Substitutions in an antibody Fv against a cupin type-2 domain protein

The antibody covers a strand near the C-terminus of this cupin type-2 domain-containing protein, the loop that follows it, and a neighboring patch of aromatic and aliphatic side chains. All structures and changes in binding described here come from computation, not experiment.

Target: MSTSATISIVSPAQFDQGTAQTPGCERRAAIAPELNIASAIWGGLFEVGPGSQTGVHHHGEQETIAYVLSGICEIRWGERGETVAKARTGDFIHVPAFLLHMEINPSKQEPFRWVVVRSTATPVVINLPDDAWPTLAVRS

Starting Fv: VH: EVQLQQSGAEVVRSGASVKLSCTASGFGIKAFLFHWVKQRPEKGLEWIGWIYFNVVKRYVPKFQGKATMTADTSSNTAYLQLSSLTSEDTAVYYCNALIILDDKEISYWGQGTLVTVSA VL: DIVMTQSQKFMSTSVGDRVSITCKASQNIGNSLAWYQQKPGQSPKLMIYSARKRATGVPDRFTGSGSGTDFTLTISNMQSEDLADYFCQQSGQSPYTFGAGTKLELK

Backbone model:
């Protein structure tokens, strides 16, 4: 078992879907302990359905690198969610440790998908209560 | 293992202020929401508010002006300051560390701090 | 504020019994309901969140049910260590509010 290093190739049919998620969002592990792959880092796919969004959250000490496979994502951060940027197919995104942020799929028709790599072996998503950002005065 | 150690009991005069502490071990406080809860025997449990270290704070309206929540990452400690104390502030005060990991809630409680307000 | 009502302040029970503790919210709170256990001299302990999800380490004899305004905590095969005060708490609307509690005692 631990006598020789090897390369793991994980096909989409093998991805894990056992993670809890916000309605309209899905996270699928590809490089993770639950697939019997010992790794210091985690890798998987994340999808936000049309018109869906995440909550306000952070990843603890994990840093995250993402690469957008398809769609457009609006990303918000700042103490009140006031900083906004969009990421689209082909973009790389870096999310620092402990940074509060939210992902929004602005499309009513197309899902948003990205590859997600996290700096520790098990994904950490730490959610804040729904009233964390009063940014909804304009958008709700 | 996560543990929350609260500061010792306080006897304070009416009109004074008191600052209670809640020190976490096992995890850094940046991972948790800290809730503060007031308990009086005949009045039950009252939620005071929550703090995400010093970034986001939410208070129940009746405690705005009465309570001030802060946190210090270097000492891994959350604080609750109560001002203009009256007999109505005599209670046990709990800190509660909450982590909402995906959709799973994990909760840890301190042992409570008794505050007694004397005339 | 949403008022949480636990109509029975006091319940007598025996080891092995099935015990049901009720909680009624003054407004629809969906599934945003938690149950806490508190033993004398101890801090509260989370038993159930989101109306029916068991917290880590809580025995499977504890089940939560209900939604909207009417909620129940059920203890099957009650054990002596289950004697405590039980409080419901809503988180559907700020400020979060607690029920007055139900104390379980031996017959």
């Amino acid at each position: 078992m631990s006598t020789s290093a090897t390369i793991s190739i994980v096909s989409p049919a093998q991805f894990d879907q056992g993670t809890a998620q916000t309605p309209g969002c899905e996270r699928r592990a590809a490089i993770a302990p639950e697939l019997n792959i010992a790794s210091a880092i985690w890798g998987g796919l994340f999808e936000v359905g049309p018109g869906s969004q995440t909550g306000v959250h952070h990843h603890g000490e994990q840093e995250t690198i993402a690469y957008v496979l398809s769609g457009i994502c609006e990303i918000r951060w700042g103490e009140r969610g006031e900083t906004v940027a969009k990421a689209r197919t082909g973009d790389f995104i870096h999310v620092p440790a402990f940074l509060l942020h939210m992902e929004i799929n602005p499309s009513k028709q197309e899902p948003f998908r990205w590859v997600v790599v996290r700096s520790t072996a098990t994904p950490v998503v730490i959610n804040l209560p729904d009233d964390a950002w009063p940014t909804l005065a304009v958008r709700s | 293992e996560v543990q929350l150690q609260q500061s010792g009991a306080e006897v304070v005069r009416s009109g004074a202020s008191v600052k209670l502490s809640c020190t976490a071990s096992g995890f850094g406080i940046k991972a948790f929401l800290f809730h503060w809860v007031k308990q009086r025997p005949e009045k039950g449990l009252e939620w005071i508010g929550w703090i995400y270290f010093n970034v986001v704070k939410r208070y129940v309206p009746k405690f705005q002006g009465k309570a001030t929540m802060t946190a210090d990452t270097s000492s891994n400690t959350a604080y609750l300051q109560l001002s203009s104390l009256t007999s109505e502030d005599t209670a046990v005060y709990y800190c509660n560390a909450l982590i909402i990991l995906d959709d799973k809630e994990i909760s840890y409680w301190g042992q409570g701090t008794l505050v007694t307000v004397s005339a | 504020d949403i008022v949480m009502t636990q109509s029975q302040k006091f319940m007598s029970t025996s080891v092995g019994d099935r015990v049901s503790i009720t909680c009624k919210a003054s407004q629809n709170i969906g599934n945003s309901l938690a149950w806490y256990q508190q033993k004398p001299g101890q801090s509260p302990k989370l038993m159930i969140y989101s109306a029916r999800k068991r917290a880590t380490g809580v025995p499977d004899r504890f089940t939560g049910s209900g939604s909207g305004t009417d909620f129940t905590l059920t203890i099957s095969n009650m054990q002596s260590e289950d004697l405590a005060d039980y409080f419901c708490q809503q988180s559907g609307q700020s400020p979060y509010t607690f029920g007055a509690g139900t104390k379980l005692e031996l017959k």

HC and LC mark the binder's heavy and light chains, each numbered sequentially rather than by an antibody scheme. At the start, HC CDR-H3 runs along target V124 to N127, while CDR-H1 and CDR-H2 cover target H58, F98, L100 and L128 to A132. Each round modifies the parent, the best design so far.

Round 1 makes HC V56→K/D102→Y, likely a far poorer binder than the parent. In the parent, HC V56 rests against target A132, while HC D102 forms a salt bridge with target R27 and backbone hydrogen bonds to V125 and N127. The variant cannot be placed reliably, so its contacts are unknown. Tyrosine cannot supply the negative charge, though the lysine may also be at fault.

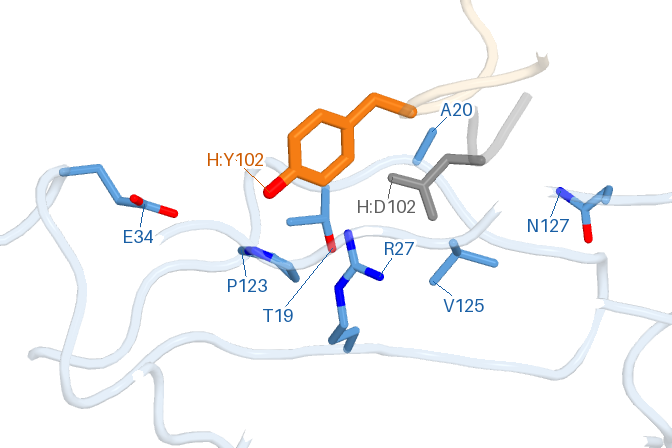
HC D102→Y overlaid on the parent's pose near target R27, V125 and N127, with the old side chain gray, the new one orange and target residues blue. Each close-up shows one of several predicted models, with close polar atoms joined by dashes; the description keeps to bonds found in a majority of the models.

With HC I99→V in round 2, predicted affinity holds steady. Valine is a methylene group shorter but still meets target I126. Elsewhere, LC Y96 gains a hydrogen bond to target D131 and HC Y52 loses contact with target L128. The parent stays.

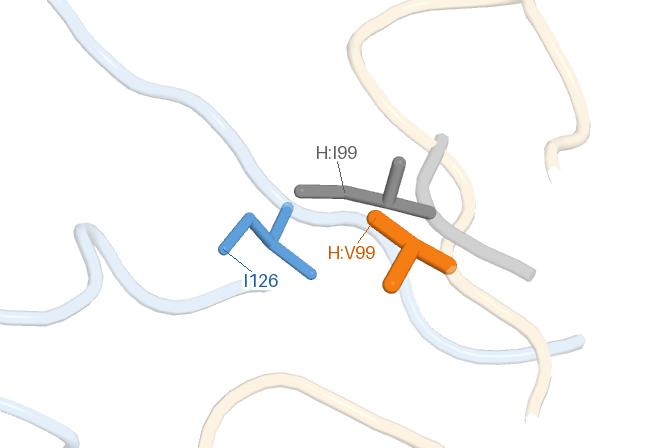
HC I99→V beside target I126.

The HC K30→R variant of round 3 is predicted to bind more strongly and becomes the parent. Both side chains lie against target F98, but arginine's flat guanidinium may suit the aromatic ring better. The bond from LC Y96 to target D131 also appears, although it accompanied no gain in round 2.

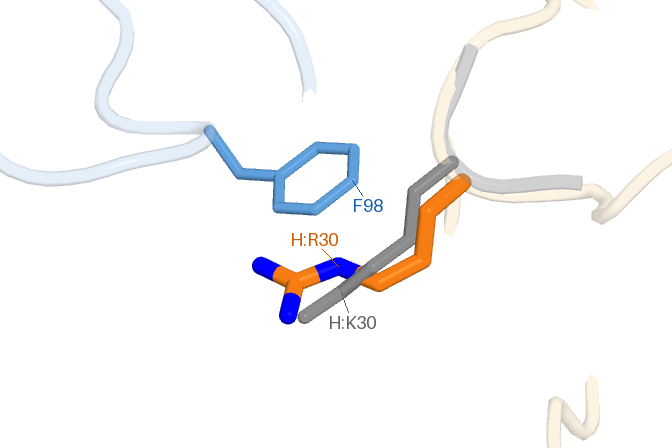
HC K30→R beside target F98.

In round 4, HC I100→R/D102→P is expected to weaken the complex. HC R100 keeps the backbone pairing with target N127 and adds a hydrogen bond to the L128 backbone. Proline, however, has neither a charge nor an amide hydrogen. It touches target V125, but the R27 salt bridge and the backbone bonds from this position disappear, plausibly outweighing the addition. HC Y52 also loses its bond to target H58.

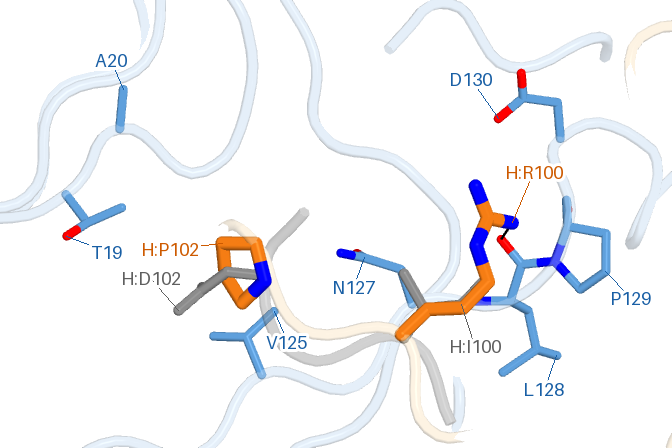
HC I100→R/D102→P near target V125, N127 and L128.

Round 5 combines HC R30→L/L33→M with LC Y96→N, likely giving a much weaker binder. HC L30 still meets target F98, and HC M33 still meets target L128 and P129. The shorter LC N96 loses the hydrogen bond to target D131, but LC S94 forms one instead. These contacts do not explain so large a drop.

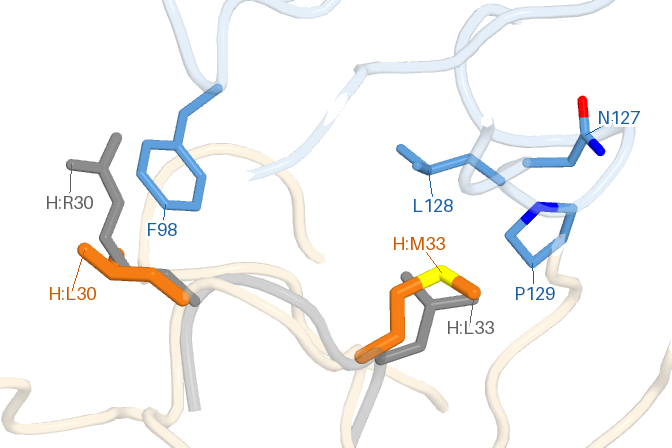
HC R30→L/L33→M near target F98, L128 and P129.

HC L33→K/Y52→F comes in round 6, and predicted affinity falls sharply. No dependable model of the complex emerges. Lysine puts a charge where leucine lay against nonpolar target L128 and P129, while phenylalanine lacks the hydroxyl that lets HC Y52 bond to target H58 and the F98 backbone. Either could be costly.

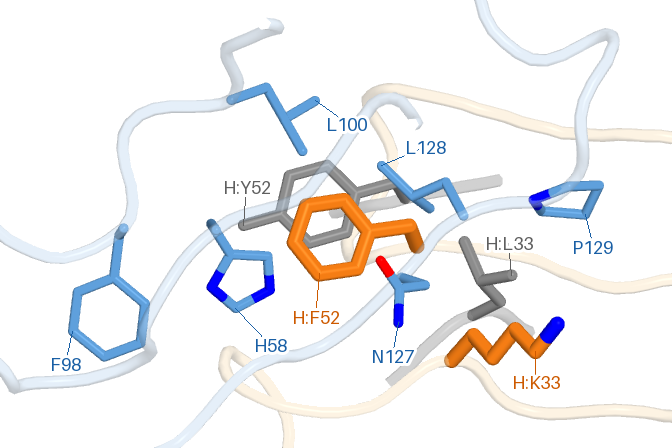
HC L33→K/Y52→F with target H58, F98, L128 and P129.

All told, round 7's HC Y52→M/L101→Q variant is predicted to bind more weakly. Methionine still reaches target H58 and L128 but gives up the tyrosine's hydrogen bonds and its contact with target L100. HC 101 only grazes the target strand before and after, so the missing tyrosine is the likelier cause.

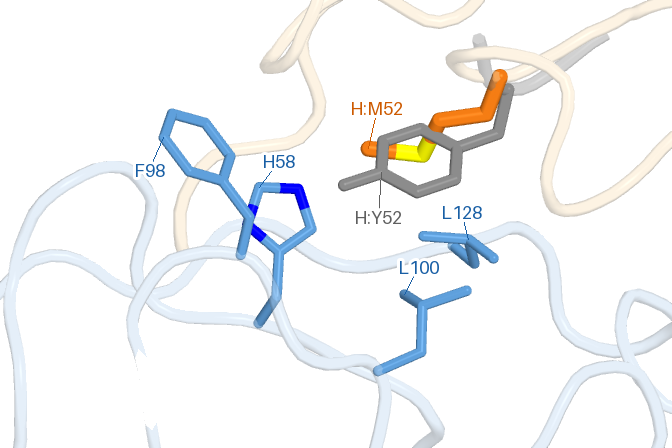
HC Y52→M near target H58, F98, L100 and L128.

Round 8's HC V56→I/D102→E is expected to strengthen the complex, and both substitutions carry forward. The longer glutamate preserves the salt bridge to target R27 and the backbone bonds, and now also leans on target V125. Isoleucine extends valine's light contacts to target L128 and W133. Each may fill a little more space without changing the chemistry.

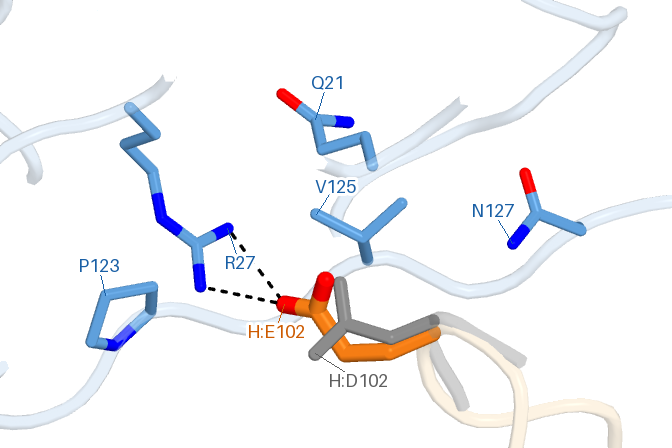
HC D102→E near target R27, V125 and N127.

Round 9 pairs HC A31→M with LC N31→T, likely a better binder, and this becomes the parent. Alanine only brushed target H58, F98 and I126, whereas the long, flexible methionine settles against F98 and I126. HC I56 also closes onto target A132. LC 31 makes no lasting contact in either form, which points to the methionine, though it is not tested alone.

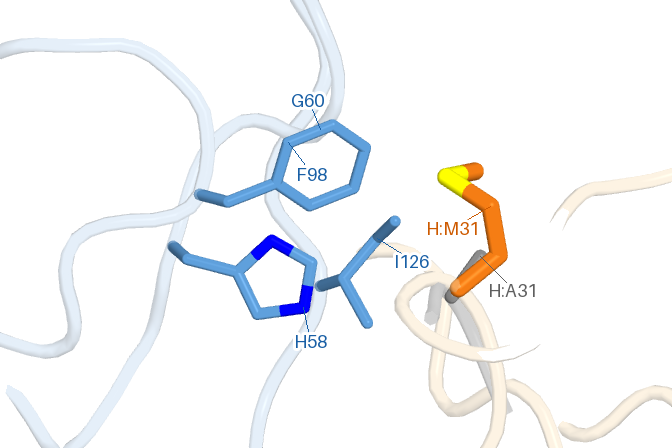
HC A31→M near target H58, F98 and I126.

Under HC R30→I/M31→Y/L101→D in round 10, modelled affinity falls. HC I30 and Y31 keep the contacts with target F98, and Y31 reaches G60 as well as I126. New hydrogen bonds link HC 30, 31 and 101 to target H58, E61 and V125, respectively. Yet HC Y52 no longer packs against target H58, nor HC I99 against I126. The bulky tyrosine may crowd its neighbors, or the aspartate may sit poorly beside nonpolar residues.

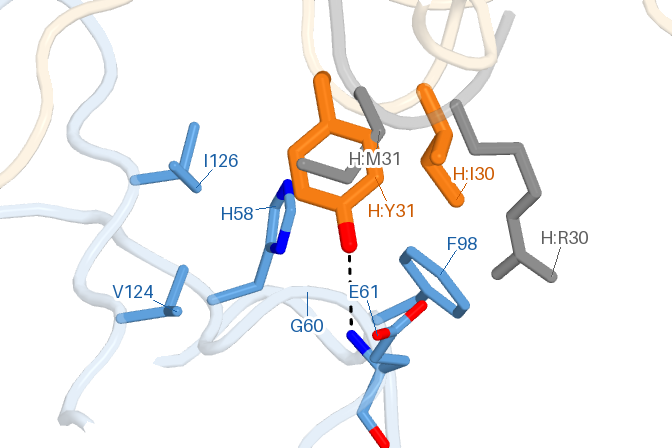
HC R30→I/M31→Y near target H58, G60, E61, F98 and I126.

The HC R58→L/I100→L variant in round 11 is predicted to bind about as well as the parent, which stays. HC L58 cannot make arginine's hydrogen bonds to the backbone of target D131 and A132, and HC E102 loses its backbone bonds while gaining contact with target Q21. HC L100, meanwhile, spreads from target N127 onto L128 and P129. Gains and losses may cancel.

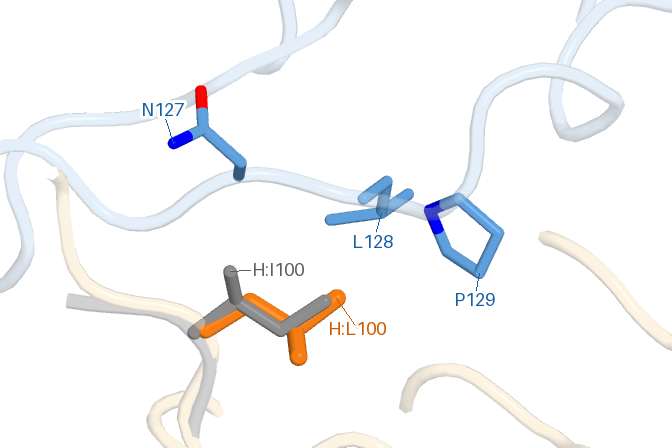
HC I100→L beside target N127, L128 and P129.

Round 12's HC I56→T/I99→V is expected to loosen the complex. Threonine trades contact with target A132 for a hydrogen bond to the E79 backbone. HC R58 gains a salt bridge to target D131, while HC Y52 leaves target L128. HC V99 still meets target I126 and made little difference in round 2, so suspicion falls on the smaller, polar residue at HC 56.

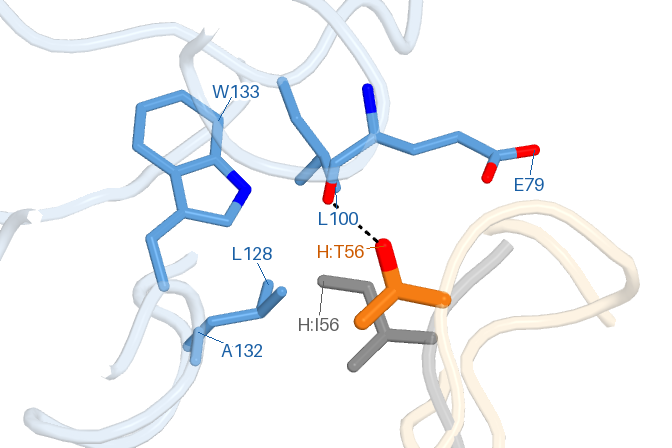
HC I56→T near target E79, L128 and A132.

Round 13 makes HC V55→I/I100→N/D103→G, likely a stronger binder, and all are kept. Asparagine retains the backbone pairing with target N127 and adds a side-chain hydrogen bond to it. HC I55 lies against target E79, as valine did. Glycine removes a charge with no steady partner and may let the loop relax: HC E102 gains a bond to the target V125 backbone while losing its bond to N127. The credit cannot be divided.

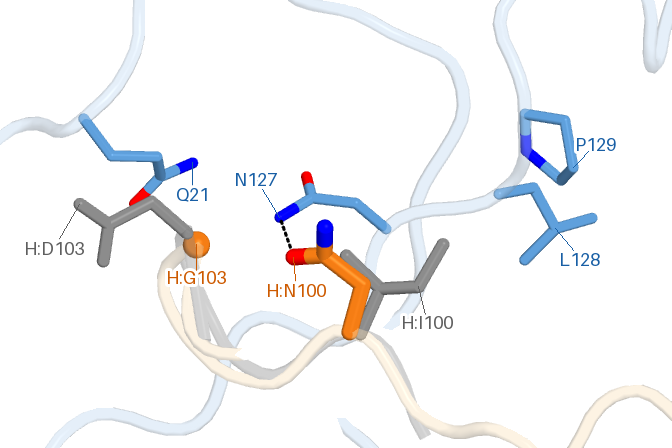
HC I100→N/D103→G near target Q21 and N127.

With LC S94→I in round 14, computed affinity is essentially unchanged. Isoleucine presses on target D131, which serine only skimmed, and LC Y96 again bonds to that aspartate. A nonpolar group probably gains little against a charged one. The parent stays.

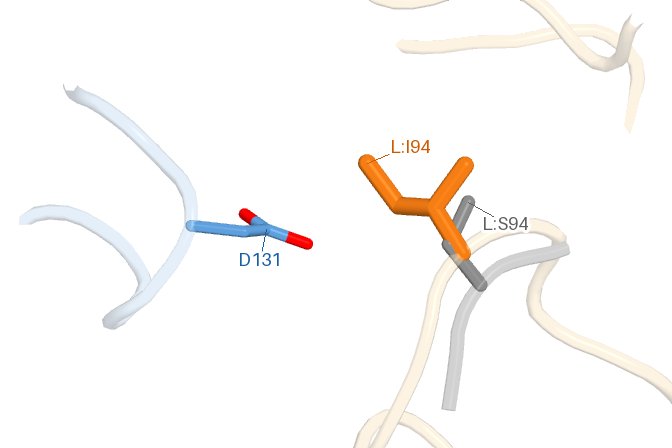
LC S94→I beside target D131.

Round 15's HC I55→W/I56→T/G103→H variant is predicted to bind far more weakly. Tryptophan reaches beyond target E79 to L99, threonine again swaps A132 for the E79 backbone, and histidine only skims target Q21. Although HC Y52 and L101 gain contacts, the hydrogen bonds added in round 13 to target N127 and V125 vanish. Replacing the flexible glycine may disturb CDR-H3.

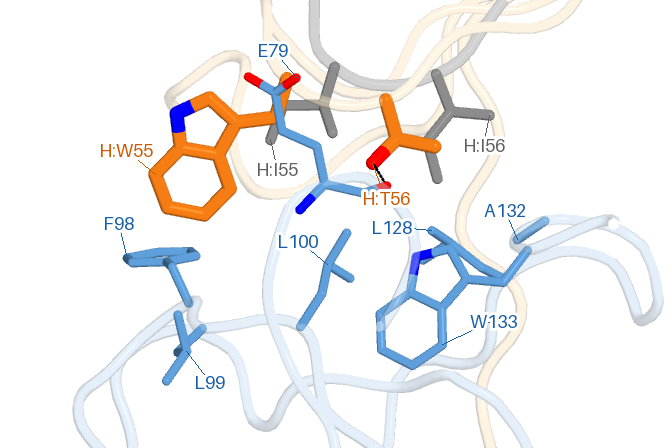
HC I55→W/I56→T near target E79, L99 and A132.

In round 16, HC L33→E/I56→T is expected to weaken the complex. The residues still touch target P129 and A132, respectively, and HC W50 gains contacts with target L128 and D131. The contacts alone do not account for the loss, but both substitutions put polar groups against nonpolar surface, where shedding water is probably costly.

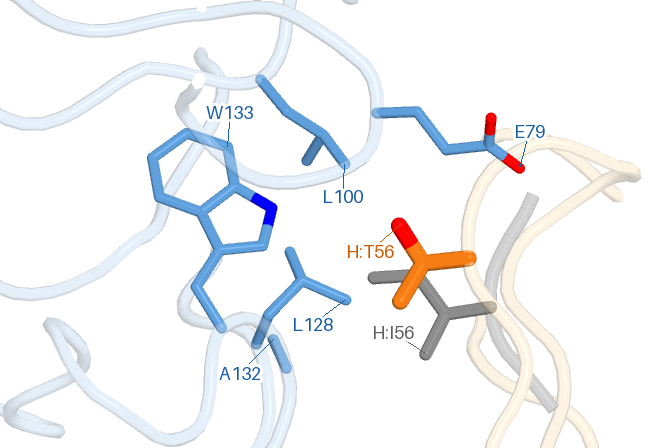
HC I56→T near target L100, L128 and A132.

The best design is that of round 13, carrying HC K30→R/A31→M/V55→I/V56→I/I100→N/D102→E/D103→G and LC N31→T. It is predicted to bind far more strongly than the starting Fv, with a confidently modelled interface.

Final Fv: VH: EVQLQQSGAEVVRSGASVKLSCTASGFGIRMFLFHWVKQRPEKGLEWIGWIYFNIIKRYVPKFQGKATMTADTSSNTAYLQLSSLTSEDTAVYYCNALINLEGKEISYWGQGTLVTVSA VL: DIVMTQSQKFMSTSVGDRVSITCKASQNIGTSLAWYQQKPGQSPKLMIYSARKRATGVPDRFTGSGSGTDFTLTISNMQSEDLADYFCQQSGQSPYTFGAGTKLELK

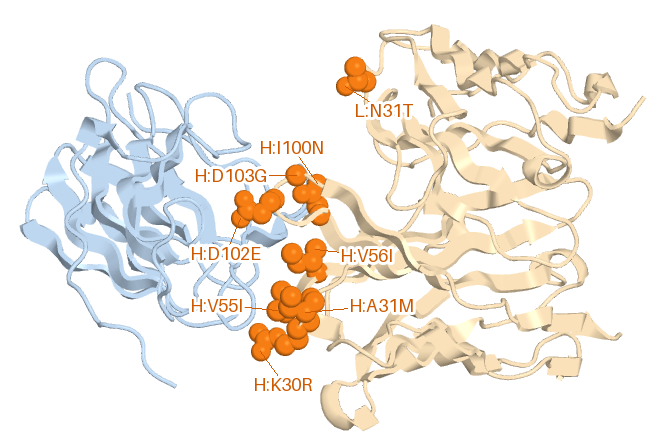
The final complex, with the target pale blue, the binder pale orange and side chains that differ from the start as orange spheres.

The predictions favor a heavy-chain interface in which CDR-H3 pairs its backbone with target V125 and N127. They prefer an acid at HC 102 for target R27, with glutamate in the best design, alongside asparagine at HC 100 and glycine at HC 103. Around target F98, I126 and H58, they favor arginine at HC 30, methionine at HC 31 and tyrosine at HC 52, with isoleucine or valine at HC 99. Over target P129 and A132, the best design keeps leucine at HC 33, tryptophan at HC 50 and isoleucine at HC 56, with HC I55 against target E79 and HC R58 bonding to the target backbone.

They argue against charge at HC 33, polar residues at HC 56, and losing either the tyrosine at HC 52 or the acid at HC 102, although each of these was tried only alongside other substitutions. Extra light-chain contact with target D131 offers little predicted benefit, and new hydrogen bonds seem worthwhile only when the surrounding fit survives.